The starting design is a 79-residue minibinder, two helices joined by a long loop, modelled against a beta/gamma crystallin 'Greek key' domain-containing protein from Mortierellaceae. The structures and binding effects described here are all computed: presumably sensible estimates, but never measured.

Target: MHKSLLLLALCAAGALAQGDYHVDVTNNAGRTITFYDYTGFRVCKCLKNTQTAKIYNRDGGDVKLFSSTDCTGSYTPLAQGKTQYSAQWVYSMSFGKSGISSRDPTSCPNYFG

Starting design: SRFDEVIREIARLKAELERIEARYTKEQQKREQEIAKNGGYLGPPGNNTPEILDLMAQARQLHKQIAALKAEAIALAQQ

Predicted structure:
């Protein structure tokens, strides 16, 4: 009986493969950086000030693209291997399979300076 | 019992992952503040500082250990 309850707790994790995201963000000037993140943690990046032109999800699983700055509200999924063109509307993106951490971004840099 | 030991060890490792995730979050926030203060990236592309990379490696190791212990717990429960 008590083993069954403990096994249910173990199964609640819902973890698929845990590895790394590699997401290429290209700005309006054509410069590209790669975001590298761990799929086992919830990560939100604010892009409002980065002047994003396109986003390529190289690997690691689905990325969520938001018009908000804090990965809240409606999102557009970006599947592995796919590119979001005309990405200026994307003000944040999230990685990982868990929910958004209550510790959302406290700043929103231009990742290109 | 071995089953009880395995369950306790899983709980300990999950608590350690929570601490690592909290530290990772703090390091990411520091990185973001440095980028904002200096008007762009300082050094390696993305979020690949040595501290962040080390935290990611620790998390991967703990997830592997937890996965192995979960498999053992399931096997013990089916005895």
């Amino acid at each position: 009986m008590h083993k069954s309850l403990l096994l249910l707790a173990l199964c609640a994790a819902g973890a698929l493969a845990q590895g790394d995201y590699h997401v290429d963000v290209t700005n309006n000037a054509g410069r590209t950086i790669t975001f590298y993140d761990y799929t086992g943690f919830r990560v939100c990046k604010c892009l409002k000030n980065t002047q994003t032109a396109k986003i390529y999800n190289r690997d690691g699983g689905d990325v969520k693209l938001f018009s908000s700055t804090d990965c809240t509200g409606s999102y557009t999924p970006l599947a592995q291997g796919k590119t979001q063109y005309s990405a200026q509307w994307v003000y944040s993106m999230s990685f990982g399979k868990s929910g958004i951490s209550s510790r959302d971004p406290t700043s929103c840099p231009n990742y290109f300076g | 019992s071995r089953f009880d030991e395995v369950i306790r060890e899983i709980a300990r490792l999950k608590a350690e992952l929570e601490r690592i995730e909290a530290r990772y979050t703090k390091e990411q926030q520091k990185r973001e503040q440095e980028i904002a203060k200096n008007g762009g990236y300082l050094g390696p592309p993305g979020n690949n500082t040595p501290e962040i990379l080390d935290l990611m490696a620790q998390a991967r190791q703990l997830h592997k250990q937890i996965a192995a212990l979960k498999a053992e717990a399931i096997a013990l429960a089916q005895q």

At one end of the binder, F3, I7, I10, K70 and A77 lie against a leucine-rich target helix carrying L6, L7 and L10. In the middle, binder E21, Y24, M56, A59, R60 and H63 gather around the target's stretch from Y36 to F41. Toward the loop, binder E32 and I35 meet target P109 and Y111. Each mutant is built on the current lead, the best design so far, and is compared with it. Its replacements carry forward only if it takes over that role.

The mutant combining G39Y in the binder's loop with A77G in its second helix ranks lower than the start. G39 only grazes target F112 and G113, while A77 rests on target L7. The mutant cannot be placed reliably, so its new contacts are unknown. Tyrosine may not tolerate the backbone shape that glycine allows, and glycine at 77 gives up both a methyl group and some helix stability. Either could be responsible.

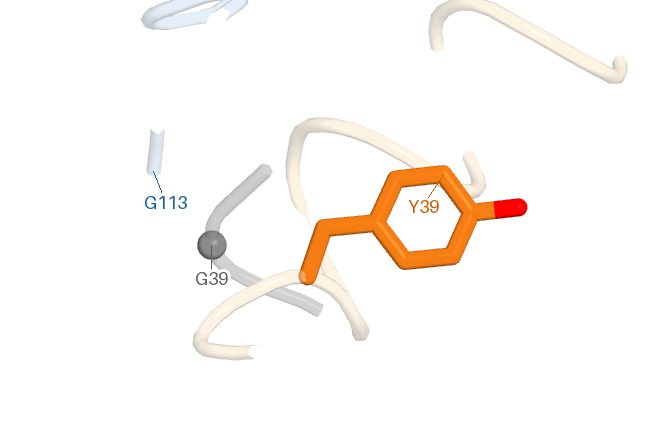
G39Y near target G113, with the mutant laid onto the earlier design's pose; in the close-ups, old side chains are gray, new ones orange and target residues blue. Dashes in these pictures mark polar contacts in a single prediction; the discussion ignores those that don't recur across predictions.

With E32K and A36S, both in the first helix, the modelled interaction gets weaker. Binder E32 forms a salt bridge with target K45, lies against P109 and hydrogen-bonds to Y111, whereas binder A36 just brushes P109. No dependable pose emerges. Putting a positive charge opposite K45 is a plausible cause, though the serine is not tested separately.

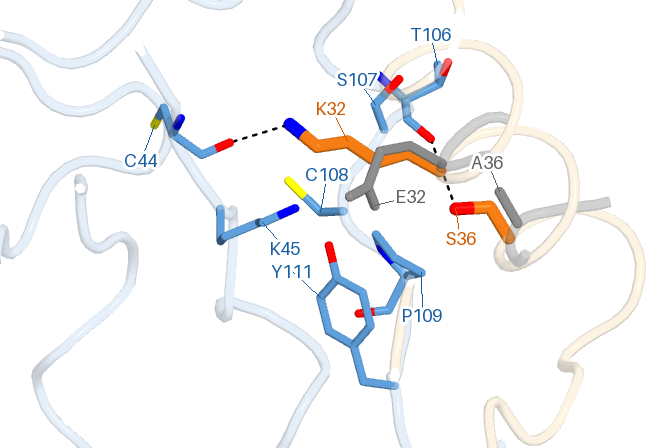
E32K and A36S with target K45, S107, P109 and Y111.

H63K and I74V, in the second helix, give a mutant that is inferior by the score. Binder H63 contacts target Q18 and Y38 and hydrogen-bonds to the latter, while I74 has only a glancing contact with target L7. The mutant's placement is uncertain. A long, flexible lysine may be a poor substitute for the compact histidine beside Y38, but the smaller valine could also contribute.

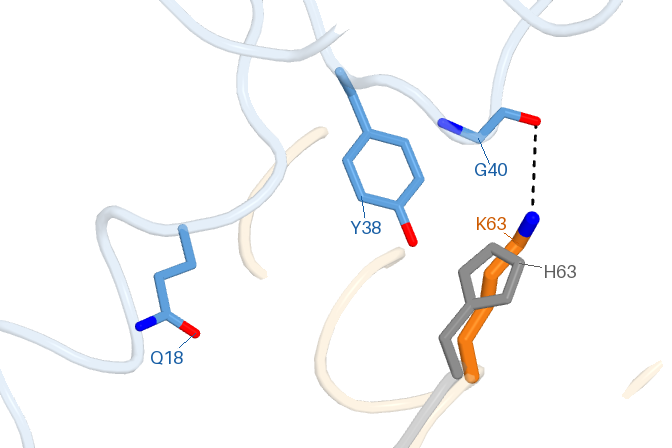
H63K beside target Q18, Y38 and G40.

The first-helix pair Q28Y and E32I ranks lower. In the current lead, both binder residues reach target K45, Q28 by a hydrogen bond and E32 by a salt bridge. Trading them for an aromatic ring and a branched hydrocarbon probably leaves that lysine poorly partnered, although the model settles on no pose that could confirm it.

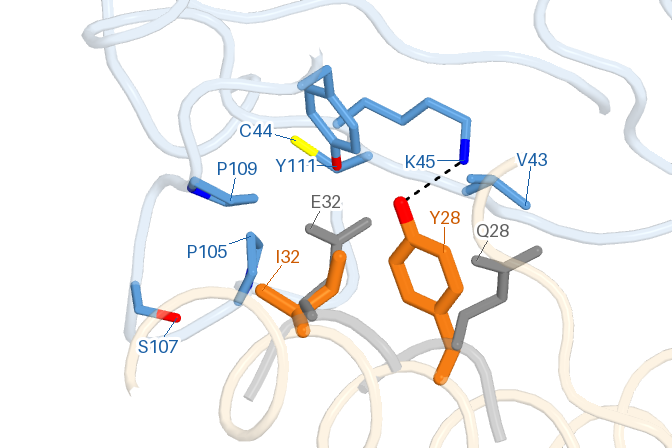
Q28Y and E32I near target K45, P109 and Y111.

E32L alone also weakens the modelled interaction, and leaves the binding mode unresolved. Leucine could in principle still cover target P109, but it cannot pair with K45 or hydrogen-bond to Y111. This single replacement suggests that the carboxylate matters at binder position 32, which fits the lysine and isoleucine mutants too.

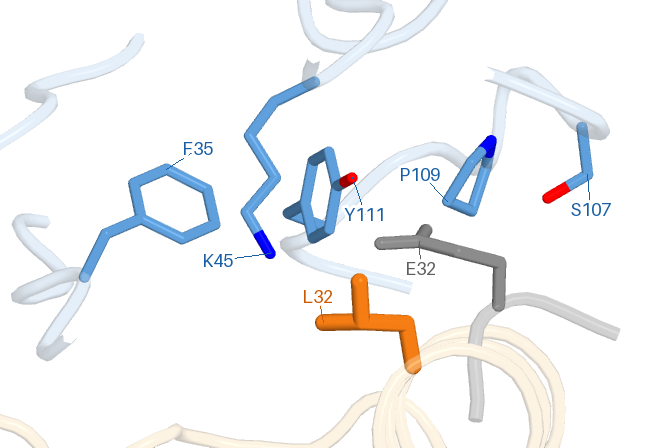
E32L among target F35, K45, P109 and Y111.

The mutant carrying I35S and P45Q ranks far lower. Binder I35, late in the first helix, lies against the rings of target P109 and Y111; binder P45, in the loop, only skims target T34. No trustworthy complex is predicted. Serine would remove most of a nonpolar contact, and losing the proline may loosen the loop, so the drop cannot be assigned to either alone.

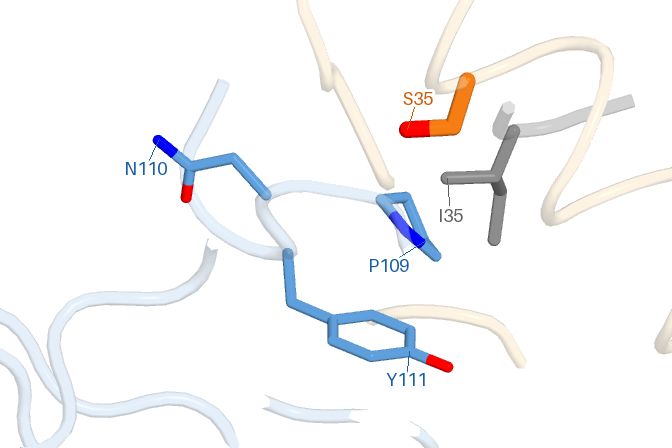
I35S next to target P109, N110 and Y111.

N47P in the loop, together with M56P in the second helix, is inferior by the score. Binder N47 makes only slight contact with target F35 and Y36, but M56 stretches across target Y36, D37 and Y38. The mutant has no well-defined position on the target. Proline at 56 is the likelier culprit, since it removes the long side chain and a backbone hydrogen bond of the helix.

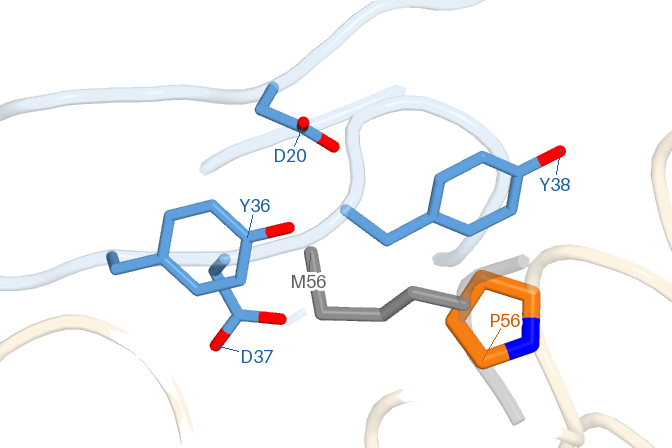
M56P with target D20, Y36, D37 and Y38.

When I20T and E21D are made in the first helix, the modelled interaction gets weaker. Binder E21 leans on target F41, and I20 lightly touches the same ring. Both replacements shorten the side chain and are less favorable in a helix, so they may leave F41 less well covered. With the pose in doubt, that remains an inference.

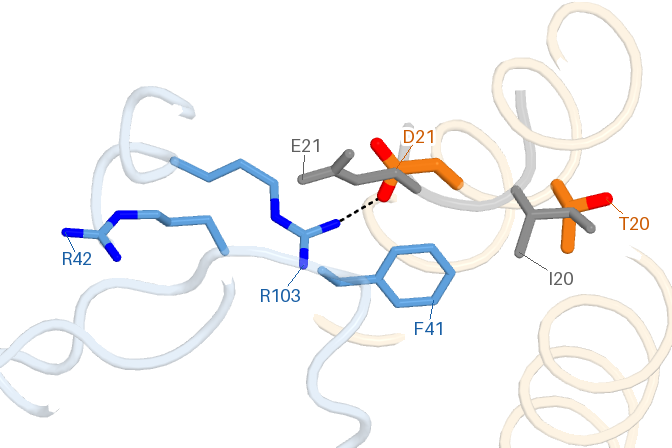
I20T and E21D near target F41, R42 and R103.

A59F with I74A, both in the second helix, ranks far below the current lead. The methyl group of binder A59 already meets target Y38 and F41, so a phenyl ring may simply not fit. Alanine at 74 also trims a side chain near target L7. No reliable pose is available to distinguish crowding at one site from lost packing at the other.

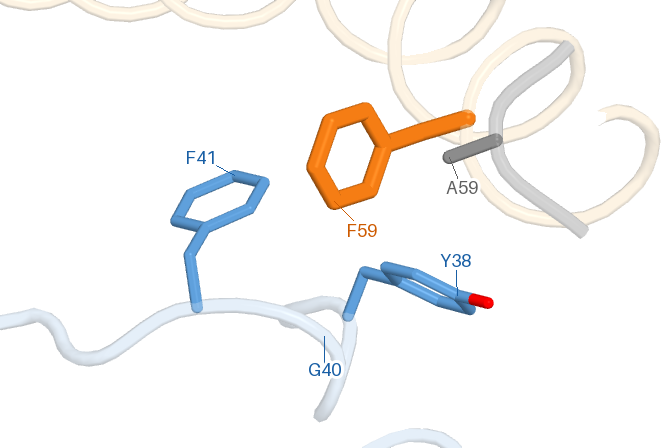
A59F beside target Y38, G40 and F41.

The loop replacement N47L strengthens the modelled interaction, and this mutant becomes the current lead. Where asparagine only grazed target F35 and Y36, leucine settles against target I33, F35 and Y111. These side chains offer a largely nonpolar surface, which probably suits a hydrocarbon better than an amide of similar size. Elsewhere, binder E32 gains a salt bridge with target R103.

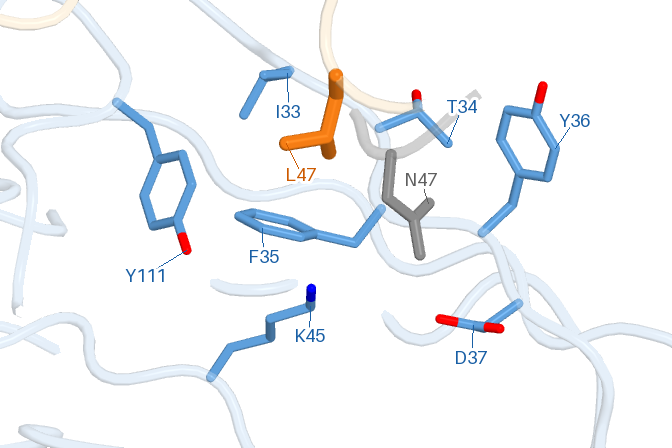
N47L with target I33, F35, Y36 and Y111.

R60M, in the second helix, is inferior by the score, so arginine stays. Binder R60 both forms a salt bridge with target D20 and lies along Y38. Methionine retains a long chain but has no charge, and the mutant cannot be docked with any certainty. Packing against the tyrosine is apparently not enough without the ion pair.

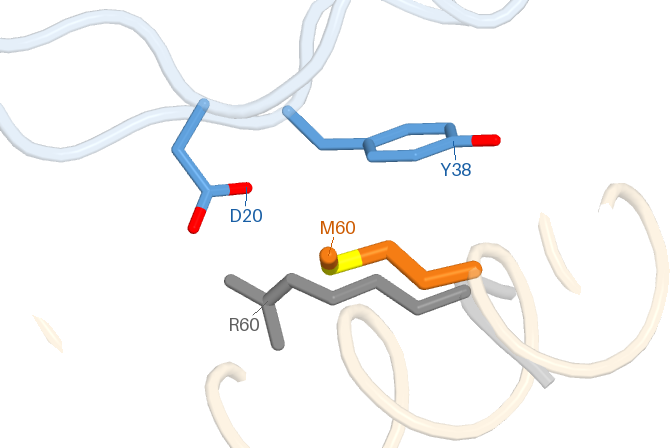
R60M near target D20 and Y38.

Combining A11E in the first helix with N48Y in the loop gives a mutant that ranks higher, and both replacements join the current lead. Binder position 11 has no consistent target contact before or after. At 48, tyrosine keeps asparagine's hydrogen bond to the backbone of target Y36, adds one to D37, and packs against F35, Y36 and D37. Those contacts make N48Y the likelier source of the gain, though it is not isolated. The gain comes despite the loss of two salt bridges, binder E21 with target K97 and binder E32 with target R103.

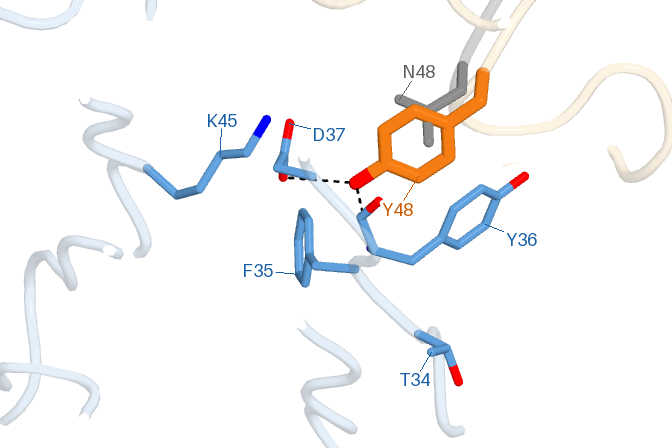
N48Y alongside target F35, Y36, D37 and K45.

With L47F in the loop, the modelled interaction gets much weaker, and the current lead keeps its leucine. Phenylalanine still meets target F35 and Y111 but no longer I33, and binder Q28 loses a hydrogen bond to target D37. The larger, rigid ring may fit poorly enough to shift its surroundings, although these modest contact changes do not fully explain so large a drop.

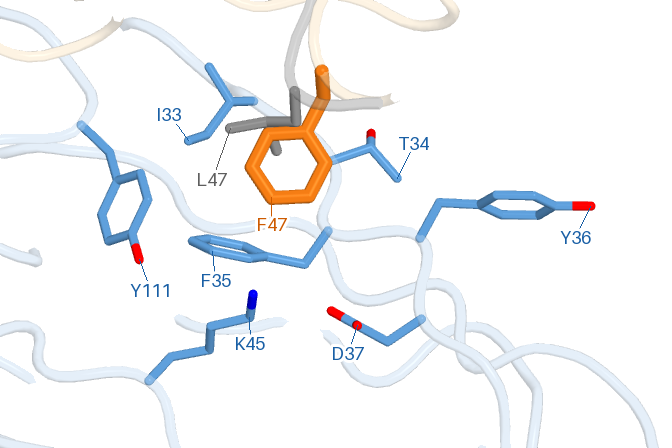
L47F among target I33, F35, D37 and Y111.

The second-helix pair A59G and H63D is far superior by the score and is carried into the current lead. Glycine only skims target Y38 and F41, where alanine pressed against them. Aspartate keeps histidine's packing and hydrogen bond with Y38 while dropping a contact with target A17. Binder E21 regains its salt bridge to target K97, and binder Y41 loses its contacts with target I33 and the backbone of Y111. Smaller side chains may let the helix seat more comfortably, which would fit the lower ranks of the mutants containing A59F and H63K. Neither replacement is tested alone, however, and the contacts do not account for the size of the gain.

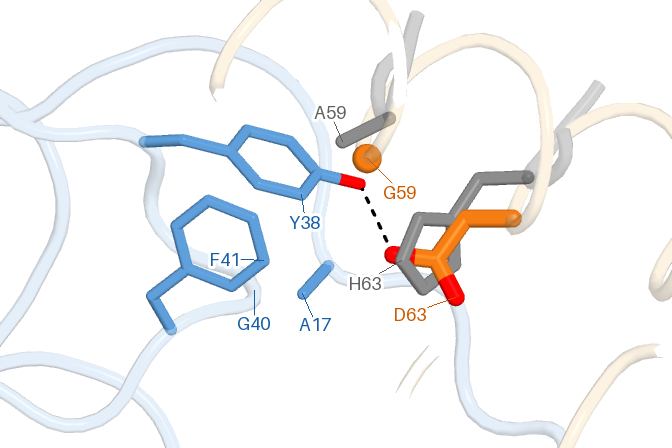
A59G and H63D with target A17, Y38, G40 and F41.

E18D in the first helix and A73E in the second leave the ranking about level, so neither is adopted. Binder E18 has a salt bridge with target R42 that the shorter aspartate does not maintain. Binder A73 brushes target L7 and L10, while its glutamate replacement finds no lasting partner. Unless the two effects cancel, these contacts appear to contribute little.

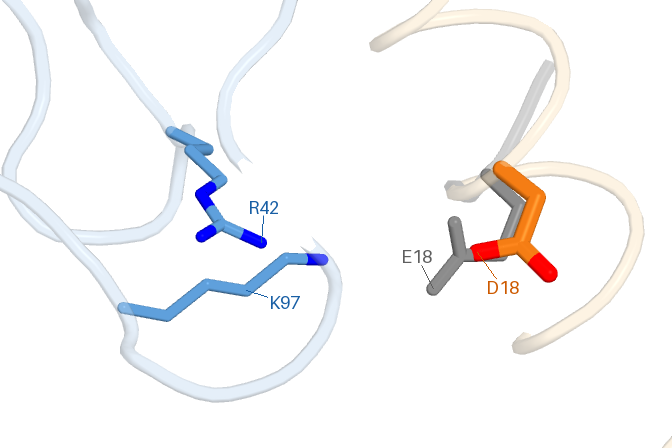
E18D near target R42 and K97.

The mutant with Q29I in the first helix and L47Y in the loop ranks far lower. Binder position 29 is marginal either way, grazing target R103, D104 and S107 before, and D104 and T106 after. Tyrosine at 47 loses leucine's hold on target F35 and Y111, and neighboring binder Y48 stops packing against target F35 and D37. A new contact between binder P45 and target Y36 does not make up for it. Taken with L47F, this suggests that an aromatic ring at 47 fits badly and can disturb the loop.

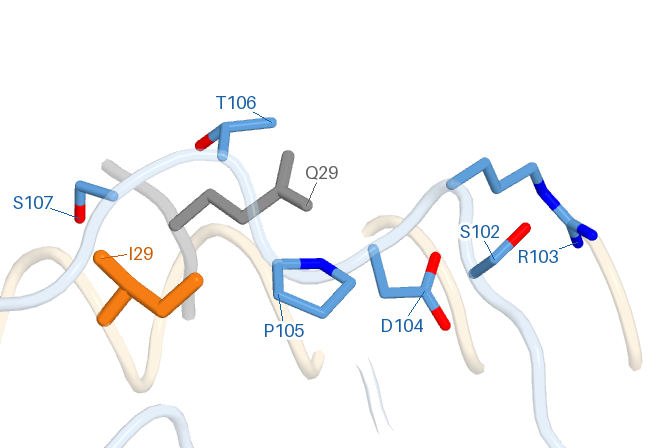
Q29I beside target R103, D104, T106 and S107.

L42A, in the loop, leaves the modelled interaction essentially unchanged, and the current lead stands. Alanine gives up leucine's contact with target Y111. Meanwhile, binder Y41 gains packing against target I33 and F112 and a backbone hydrogen bond with Y111. The loop seems able to trade one set of contacts for another here.

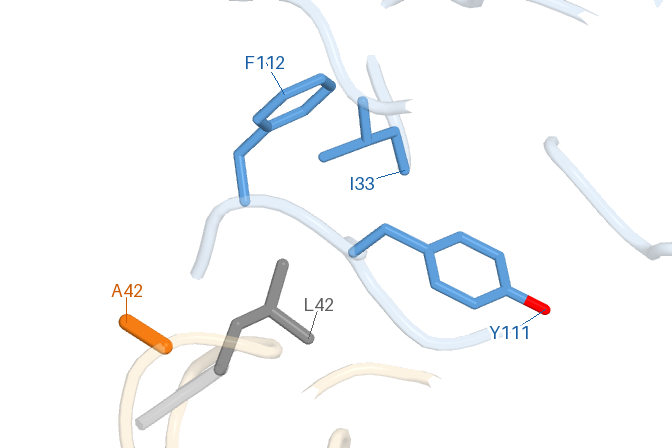
L42A with target I33, Y111 and F112.

The best design overall carries A11E, N47L, N48Y, A59G and H63D. It ranks far above the start, and its interface is predicted with confidence.

Final design: SRFDEVIREIERLKAELERIEARYTKEQQKREQEIAKNGGYLGPPGLYTPEILDLMAQGRQLDKQIAALKAEAIALAQQ

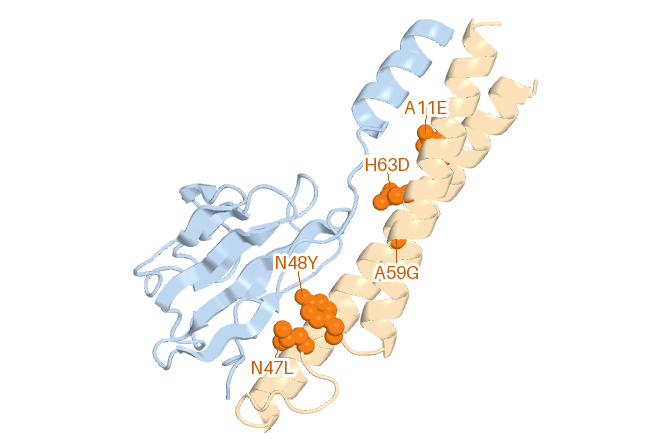
The final complex, with the target pale blue, the binder pale orange and the side chains that differ from the start as orange spheres.

For this target, the predictions favor a binder that covers the exposed aromatic residues with closely fitting side chains and supplies polar partners beside them. In the binder's loop, position 47 does best with leucine against target F35 and Y111, and position 48 with a tyrosine that both packs and hydrogen-bonds along target F35 to D37. In the first helix, the predictions favor glutamate at 32, hydrogen-bonded to target Y111, and support keeping nonpolar I35 against target P109 and Y111 and the full length of E21 beside target F41, R42 and K97.

Around target Y38, the favored binder residues are methionine at 56, arginine at 60 to pair with target D20, and the compact combination of glycine at 59 with hydrogen-bonding aspartate at 63. Binder F3, I10, K70, I74 and A77 cover the target's leucine-rich helix, but no mutant isolates their value. Binder positions 18, 42 and 73 look more forgiving.

The clearest things to avoid in the binder are an aromatic ring at 47 and the loss of the charged groups at 32 and 60. On the weaker evidence of paired replacements, the predictions also disfavor bulk at 59, lysine at 63, proline at 56 and a small polar residue at 35.